Q: The target is a peptide hydrolase from Dothideomycetes: MGGSSTNVDGVGALNYQRALDIARNTEGDLDPNVRDYLERVLAEIWSRVQQHPDSYVLSKDEFAVFNFYVRRFEGHPESEAAIARYWQSAQEPSRT

The starting nanobody, numbered sequentially along its chain, is: EVQLVESGGGLVQAGGSLRLSCVASGIDIEKSPIAWYRQPPGNERDWVATIVGKLRNRADSVKGRFTVSRDNAKNTLYLQMNSLEPEDTATYYCWDDYNEIWGQGTLVTVSS

Folding the sequences together gives this model.
Amino acid sequence: MGGSSTNVDGVGALNYQRALDIARNTEGDLDPNVRDYLERVLAEIWSRVQQHPDSYVLSKDEFAVFNFYVRRFEGHPESEAAIARYWQSAQEPSRT
Amino acid sequence: EVQLVESGGGLVQAGGSLRLSCVASGIDIEKSPIAWYRQPPGNERDWVATIVGKLRNRADSVKGRFTVSRDNAKNTLYLQMNSLEPEDTATYYCWDDYNEIWGQGTLVTVSS
Repeated sequence: MGGSSTNVDGVGALNYQRALDIARNTEGDLDPNVRDYLERVLAEIWSRVQQHPDSYVLSKDEFAVFNFYVRRFEGHPESEAAIARYWQSAQEPSRT
Repeated sequence: EVQLVESGGGLVQAGGSLRLSCVASGIDIEKSPIAWYRQPPGNERDWVATIVGKLRNRADSVKGRFTVSRDNAKNTLYLQMNSLEPEDTATYYCWDDYNEIWGQGTLVTVSS
């Protein structure tokens, strides 16, 4: 919401939501600029998970990108743990 | 427009089984983070289960009893519920985490 004035008006800088909206609705090859953006964001997200593999909780925006690329991380225990923590954290916000 | 429609709820005896369906339109469930939640009477909604890629994640309270699966051709998410207990009585919802949209829910009542 706030700070997310970047939009899909056909012009403007990419952000998580804009890039994912394009990727989710693309049939065929993804625009290289969108793909490059998402790849950089994914690398940053993965780095944060690996820095705190037992505790890092993905934000909603981070999880959306991570989920889109989840096949890359199948079988990796740190990925599986991060996914589980995300969903368990989403269930318990009112408990903490 | 994104829509999620749950079905398969009903009355079942303790120890019984039900399979819930969540049919999605306006999105591709393979690319979207969609999960099952439930809301017991008079309580808050609790996460139940999701499938992400090939990975199934479930709340501890349903581990070993509930299994989530997906049929991409039908754009449908399933929740197989076995060994049902009265504590599983709730309205079950599917949730699109990306678009922040709930389905209408399907009521499951487990009698003792």

A: All structures and binding outcomes here are computed predictions, not measurements.

Q: What does S32H/P33V do in the nanobody's CDR1?

A: Predicted affinity decreases. Histidine only grazes the target's R24, to which serine hydrogen-bonds, while valine keeps proline's contacts with target F63, N67 and W87. The missing bond may matter, but neither substitution is isolated. The starting design remains the template on which variants are built.

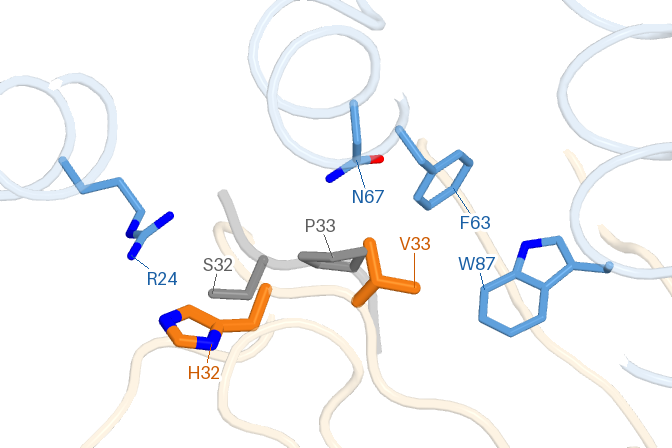
S32H/P33V near target R24, F63, N67 and W87, with old side chains gray, new ones orange and target residues blue. Only one of the repeated predictions is pictured each time, with dashes for its possible hydrogen bonds; the text goes by what most predictions agree on, which may be fewer bonds.

Q: And E30R/G53K, in CDR1 and CDR2?

A: This variant ranks lower, and its pose shifts. Arginine gives up glutamate's salt bridge with target R71, and the lysine merely brushes target F68. Added positive charge may be unwelcome near the target's arginines.

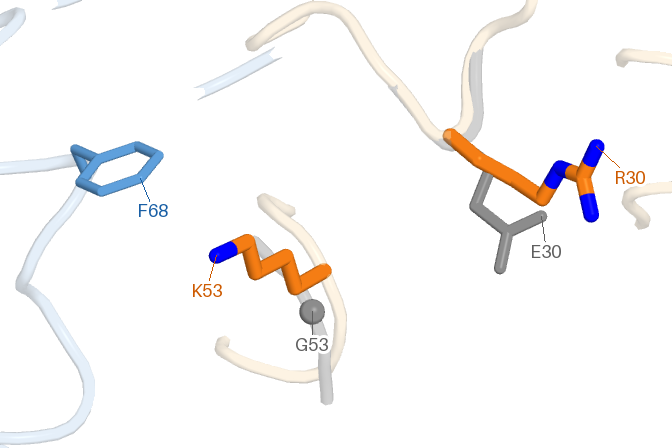
E30R/G53K with target F68, the old binder overlaid on the new pose.

Q: What about K31W/Y98Q, in CDR1 and CDR3?

A: Predicted affinity decreases sharply, and no reliable binding arrangement emerges. In the template, binder K31 rests on target F68, while Y98 lies against target L20, D21, R24 and A64 and hydrogen-bonds to D21 and the Q17 backbone. Losing that ring, adding tryptophan's bulk, or both could be responsible.

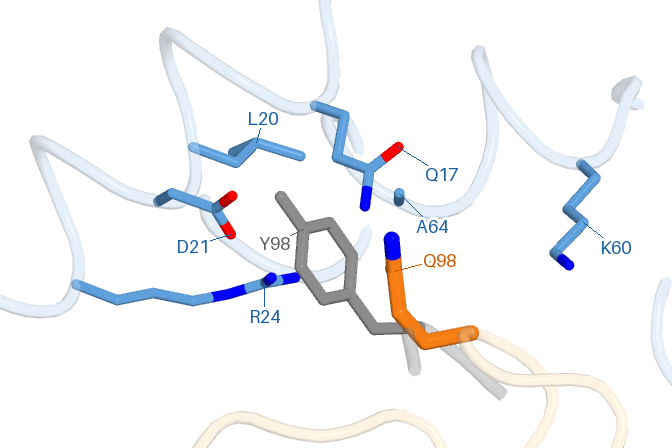
Y98Q with target Q17, L20, D21, R24 and A64.

Q: How does S32E/Y98Q fare?

A: It ranks lower. Glutamate could in principle pair with target R24, yet hardly reaches it, and serine's hydrogen bond disappears. Glutamine only skims target K60 and A64, apparently a poor replacement for tyrosine's broad face.

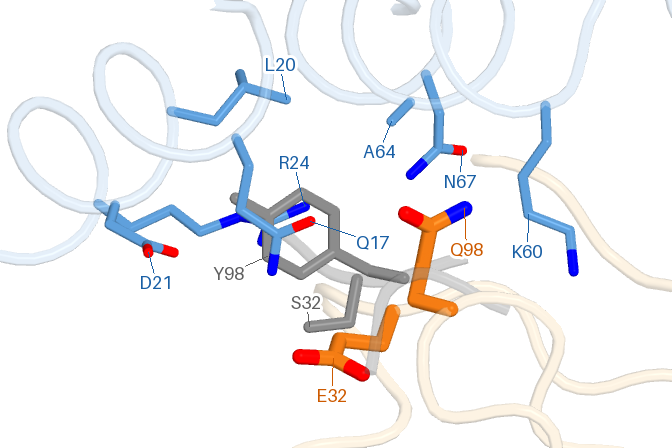
S32E/Y98Q with target L20, D21, R24, K60 and A64.

Q: What happens with R58N in CDR2?

A: Predicted affinity increases, and this variant becomes the template. Neither side chain touches the target consistently, so the contacts do not explain the gain.

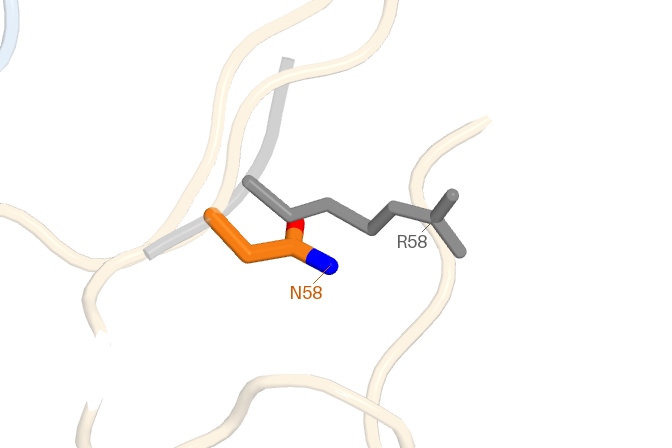
R58N, with no target residue near enough to draw.

Q: And S32R in CDR1?

A: It is predicted to be very harmful, leaving no dependable pose. Serine hydrogen-bonds to target R24, and arginine would bring a long, like-charged side chain to that spot. Histidine and glutamate also appear in lower-ranked variants, suggesting that this position prefers something small.

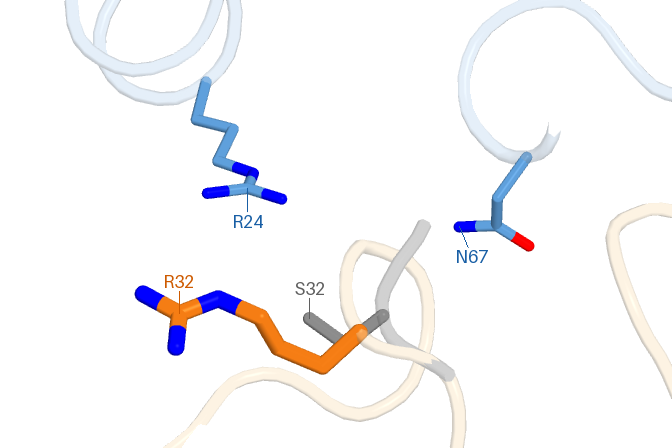
S32R with target R24 and N67.

Q: What about W95M/Y98D, both in CDR3?

A: The variant ranks far lower, with a shifted pose. Tryptophan's contact with target P93 gives way to methionine's faint touch on W87. Aspartate forms a salt bridge with target R24 but surrenders tyrosine's packing and its bond to D21. One charge pair seemingly cannot replace two aromatic side chains.

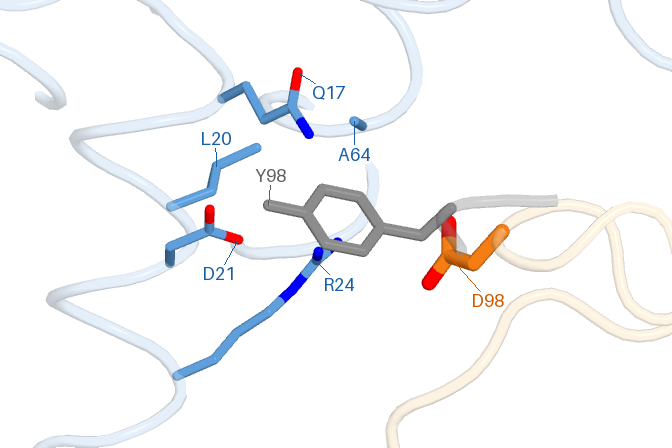
Y98D with target L20, D21, R24 and A64.

Q: How does K31L/V52I, in CDR1 and CDR2, compare?

A: Predicted affinity decreases. Binder K31 leans on target F68 and makes backbone hydrogen bonds to R24 and N67, whereas leucine scarcely meets N67. Isoleucine keeps valine's contact with target V70 but trades I83 for F63 and W87. Either change could carry the cost.

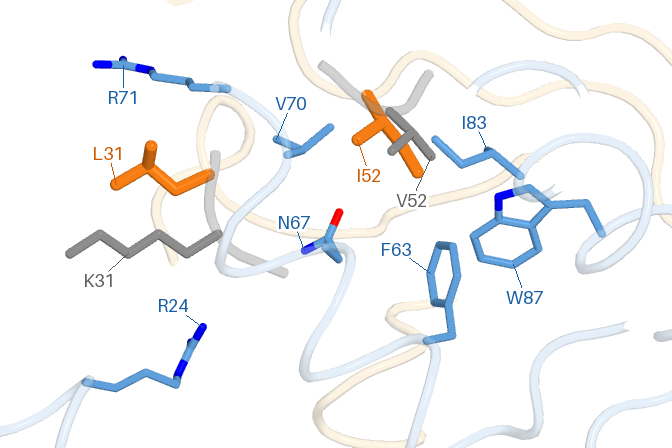
K31L/V52I with target R24, F63, N67, V70, I83 and W87.

Q: What does N57V/D97F do, in CDR2 and CDR3?

A: The pair is predicted to be helpful and enters the template. Valine sits on target A84, as asparagine does. Phenylalanine sacrifices aspartate's salt bridge with target K60 and its hydrogen bonds, but spreads across K60, F63, A64, Y86 and W87. This largely nonpolar patch plausibly suits a ring better than a charge, though the pair alone cannot assign credit.

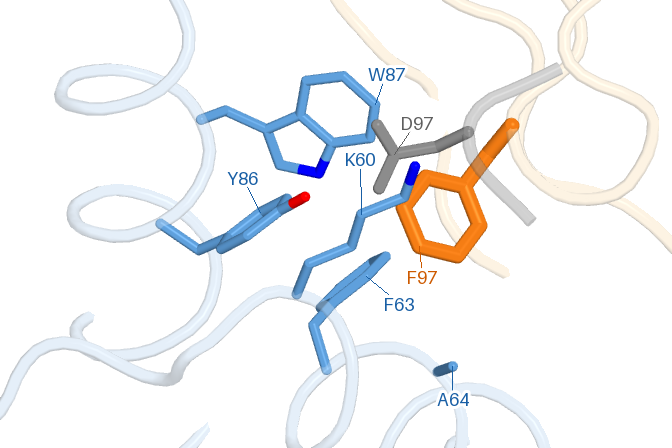
D97F with target K60, F63, A64, Y86 and W87.

Q: And T50V/G53M in CDR2?

A: This variant ranks higher and is the new template. Valine preserves threonine's contact with target W87. Where glycine hardly touches target V70, methionine lies along V70, R71 and E74, and binder N58 gains a backbone hydrogen bond to target Q88. Filling the space beside glycine may help, although both substitutions arrive together.

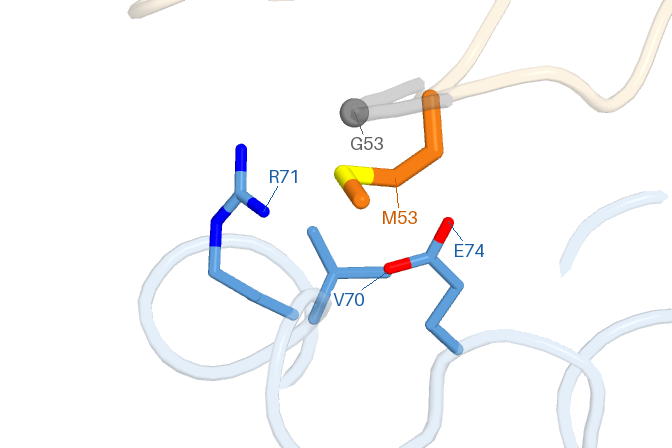
G53M with target V70, R71 and E74.

Q: What about V50T/V57I in the same loop?

A: Predicted affinity is essentially unchanged, so the template stays. Threonine and valine both meet target W87, and isoleucine adds target I83 and W87 to valine's contacts with A84 and Q88. Both positions seem tolerant of similar branched side chains, unless opposing effects cancel.

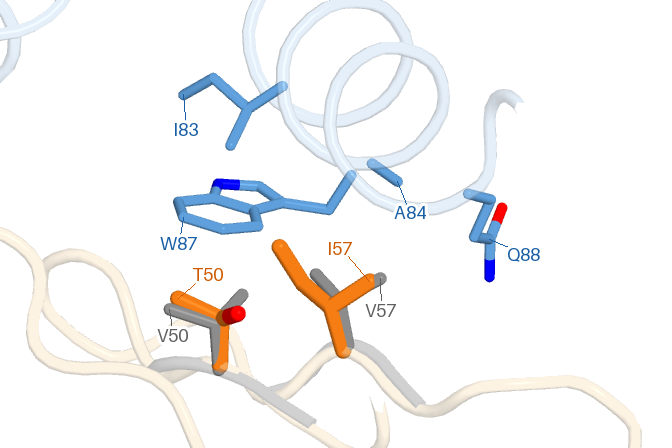
V50T/V57I with target I83, A84, W87 and Q88.

Q: How does Y98I fare in CDR3?

A: It ranks lower. Tyrosine now nestles against target L20, R24, A64 and N67, hydrogen-bonding to N67 and the backbone of A64 and F68. Isoleucine retains only R24. Hydrophobicity alone appears insufficient without tyrosine's reach and hydroxyl.

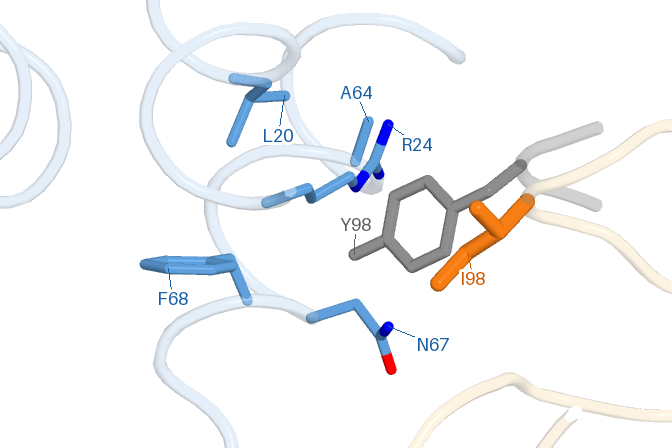
Y98I with target L20, R24, A64, N67 and F68.

Q: And F97V, next door?

A: Predicted affinity decreases steeply. Phenylalanine covers target K60, F63, A64 and Y86, but valine touches only W87. Binder W95 also loses target W87, and binder Y98 its bond to the target's A64 backbone, so the ring may help seat the whole loop.

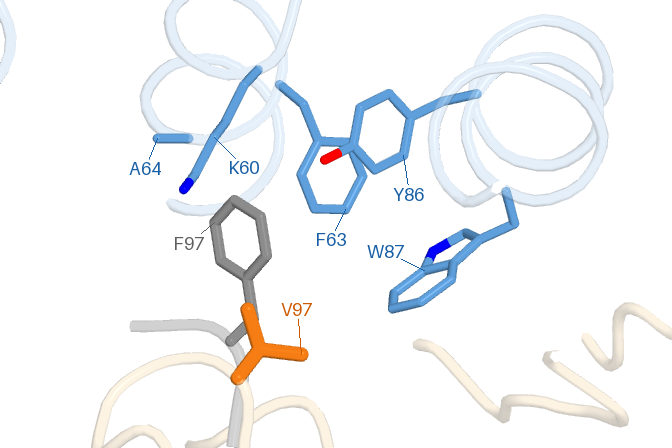
F97V with target K60, F63, A64, Y86 and W87.

Q: What about F97L?

A: It is predicted to be harmful, though less so than valine. Leucine reaches target F63, Y86 and W87 but misses K60 and A64. The order of phenylalanine, leucine, then valine suggests that this site rewards a large nonpolar surface.

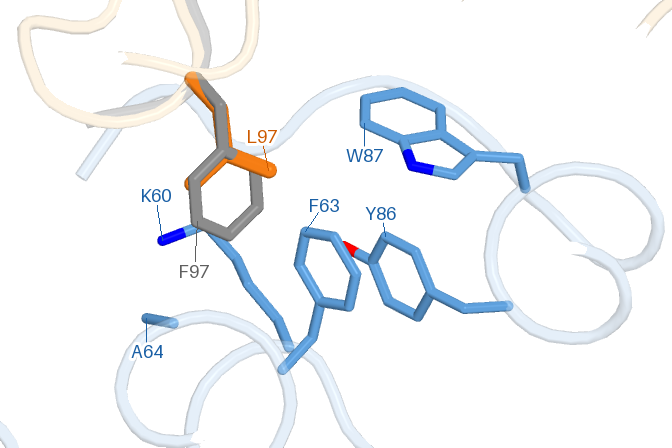
F97L with target K60, F63, A64, Y86 and W87.

Q: What happens with L55P/Y98E, in CDR2 and CDR3?

A: The variant ranks much lower and has no credible pose. Binder L55 normally rests on target E80 and I83, and proline could remove that contact or distort the loop. Glutamate takes away the tyrosine ring around target L20 and A64. Their separate effects are unknown.

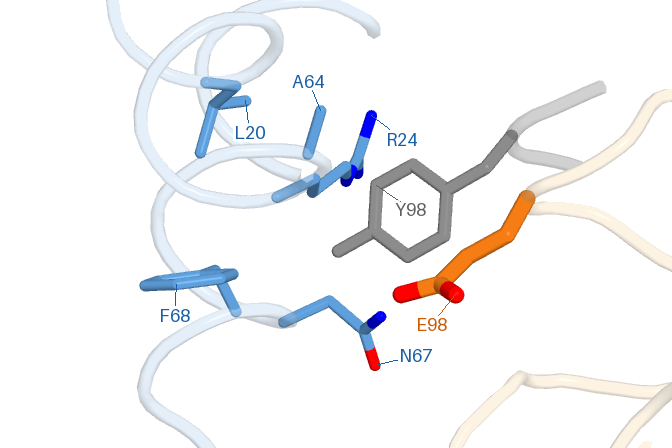
Y98E with target L20, R24, A64, N67 and F68.

Q: And M53D in CDR2?

A: It is predicted to be harmless but no improvement, so methionine stays. Aspartate keeps the contact with target V70 and forms a salt bridge with R71, while sitting near the like-charged E74. Binder K54 gains a salt bridge with that same E74. These attractions may offset the repulsion and reduced packing.

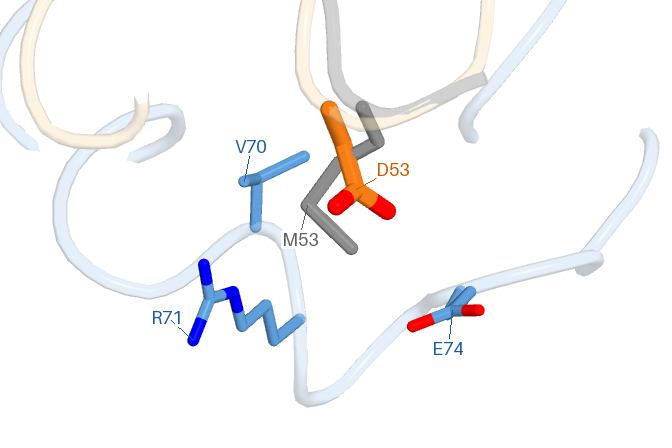
M53D with target V70, R71 and E74.

Q: What does F97S/N99L do in CDR3?

A: Predicted affinity decreases greatly, with no trustworthy pose. Serine removes the ring spanning target K60, F63, A64 and Y86, while leucine replaces an asparagine that just grazes target R24. The valine and leucine variants at 97 make the missing ring the likelier cause.

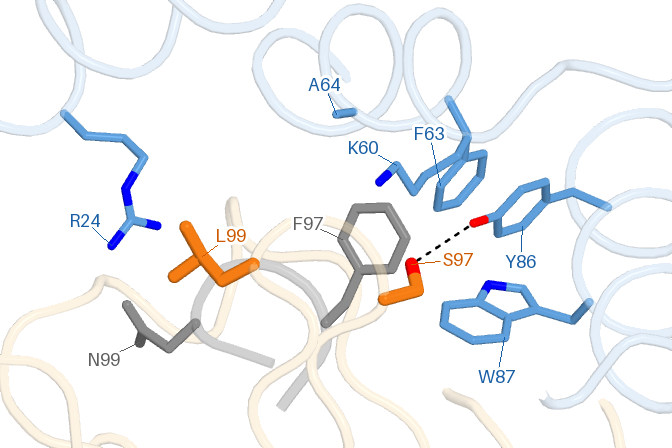
F97S/N99L with target R24, K60, F63, A64, Y86 and W87.

Q: Which design is best overall?

A: The template carrying T50V/G53M/N57V/R58N/D97F ranks far higher than the start, with a confidently predicted interface: EVQLVESGGGLVQAGGSLRLSCVASGIDIEKSPIAWYRQPPGNERDWVAVIVMKLRVNADSVKGRFTVSRDNAKNTLYLQMNSLEPEDTATYYCWDFYNEIWGQGTLVTVSS

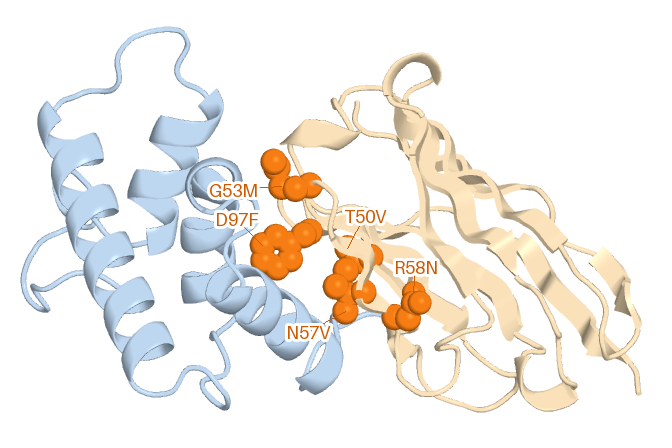
The final complex, with the target pale blue, the binder pale orange and side chains that differ from the start as orange spheres.

Q: What does this target want from a binder?

A: The predictions favor two aromatic anchors in CDR3: phenylalanine at 97, across target K60, F63, A64 and Y86, and tyrosine at 98, combining packing around target L20 and R24 with hydrogen bonds around N67. Binder E100 adds a salt bridge with target K60.

Binder P33, A35, W47, V50 and W95 surround target W87, while V52, L55 and V57 cover the neighboring helical surface at target I83 and A84. Similar branched side chains appear acceptable at binder positions 50 and 57, and methionine or aspartate suits 53, facing target V70 and R71. Asparagine is preferred to arginine at 58, for unclear reasons.

The predictions argue against shrinking either aromatic anchor or replacing the small binder S32 with a large residue, especially arginine. Variants altering binder E30, K31, P33, V52, L55, W95 or N99 also rank lower, but only in pairs, so those warnings are less certain.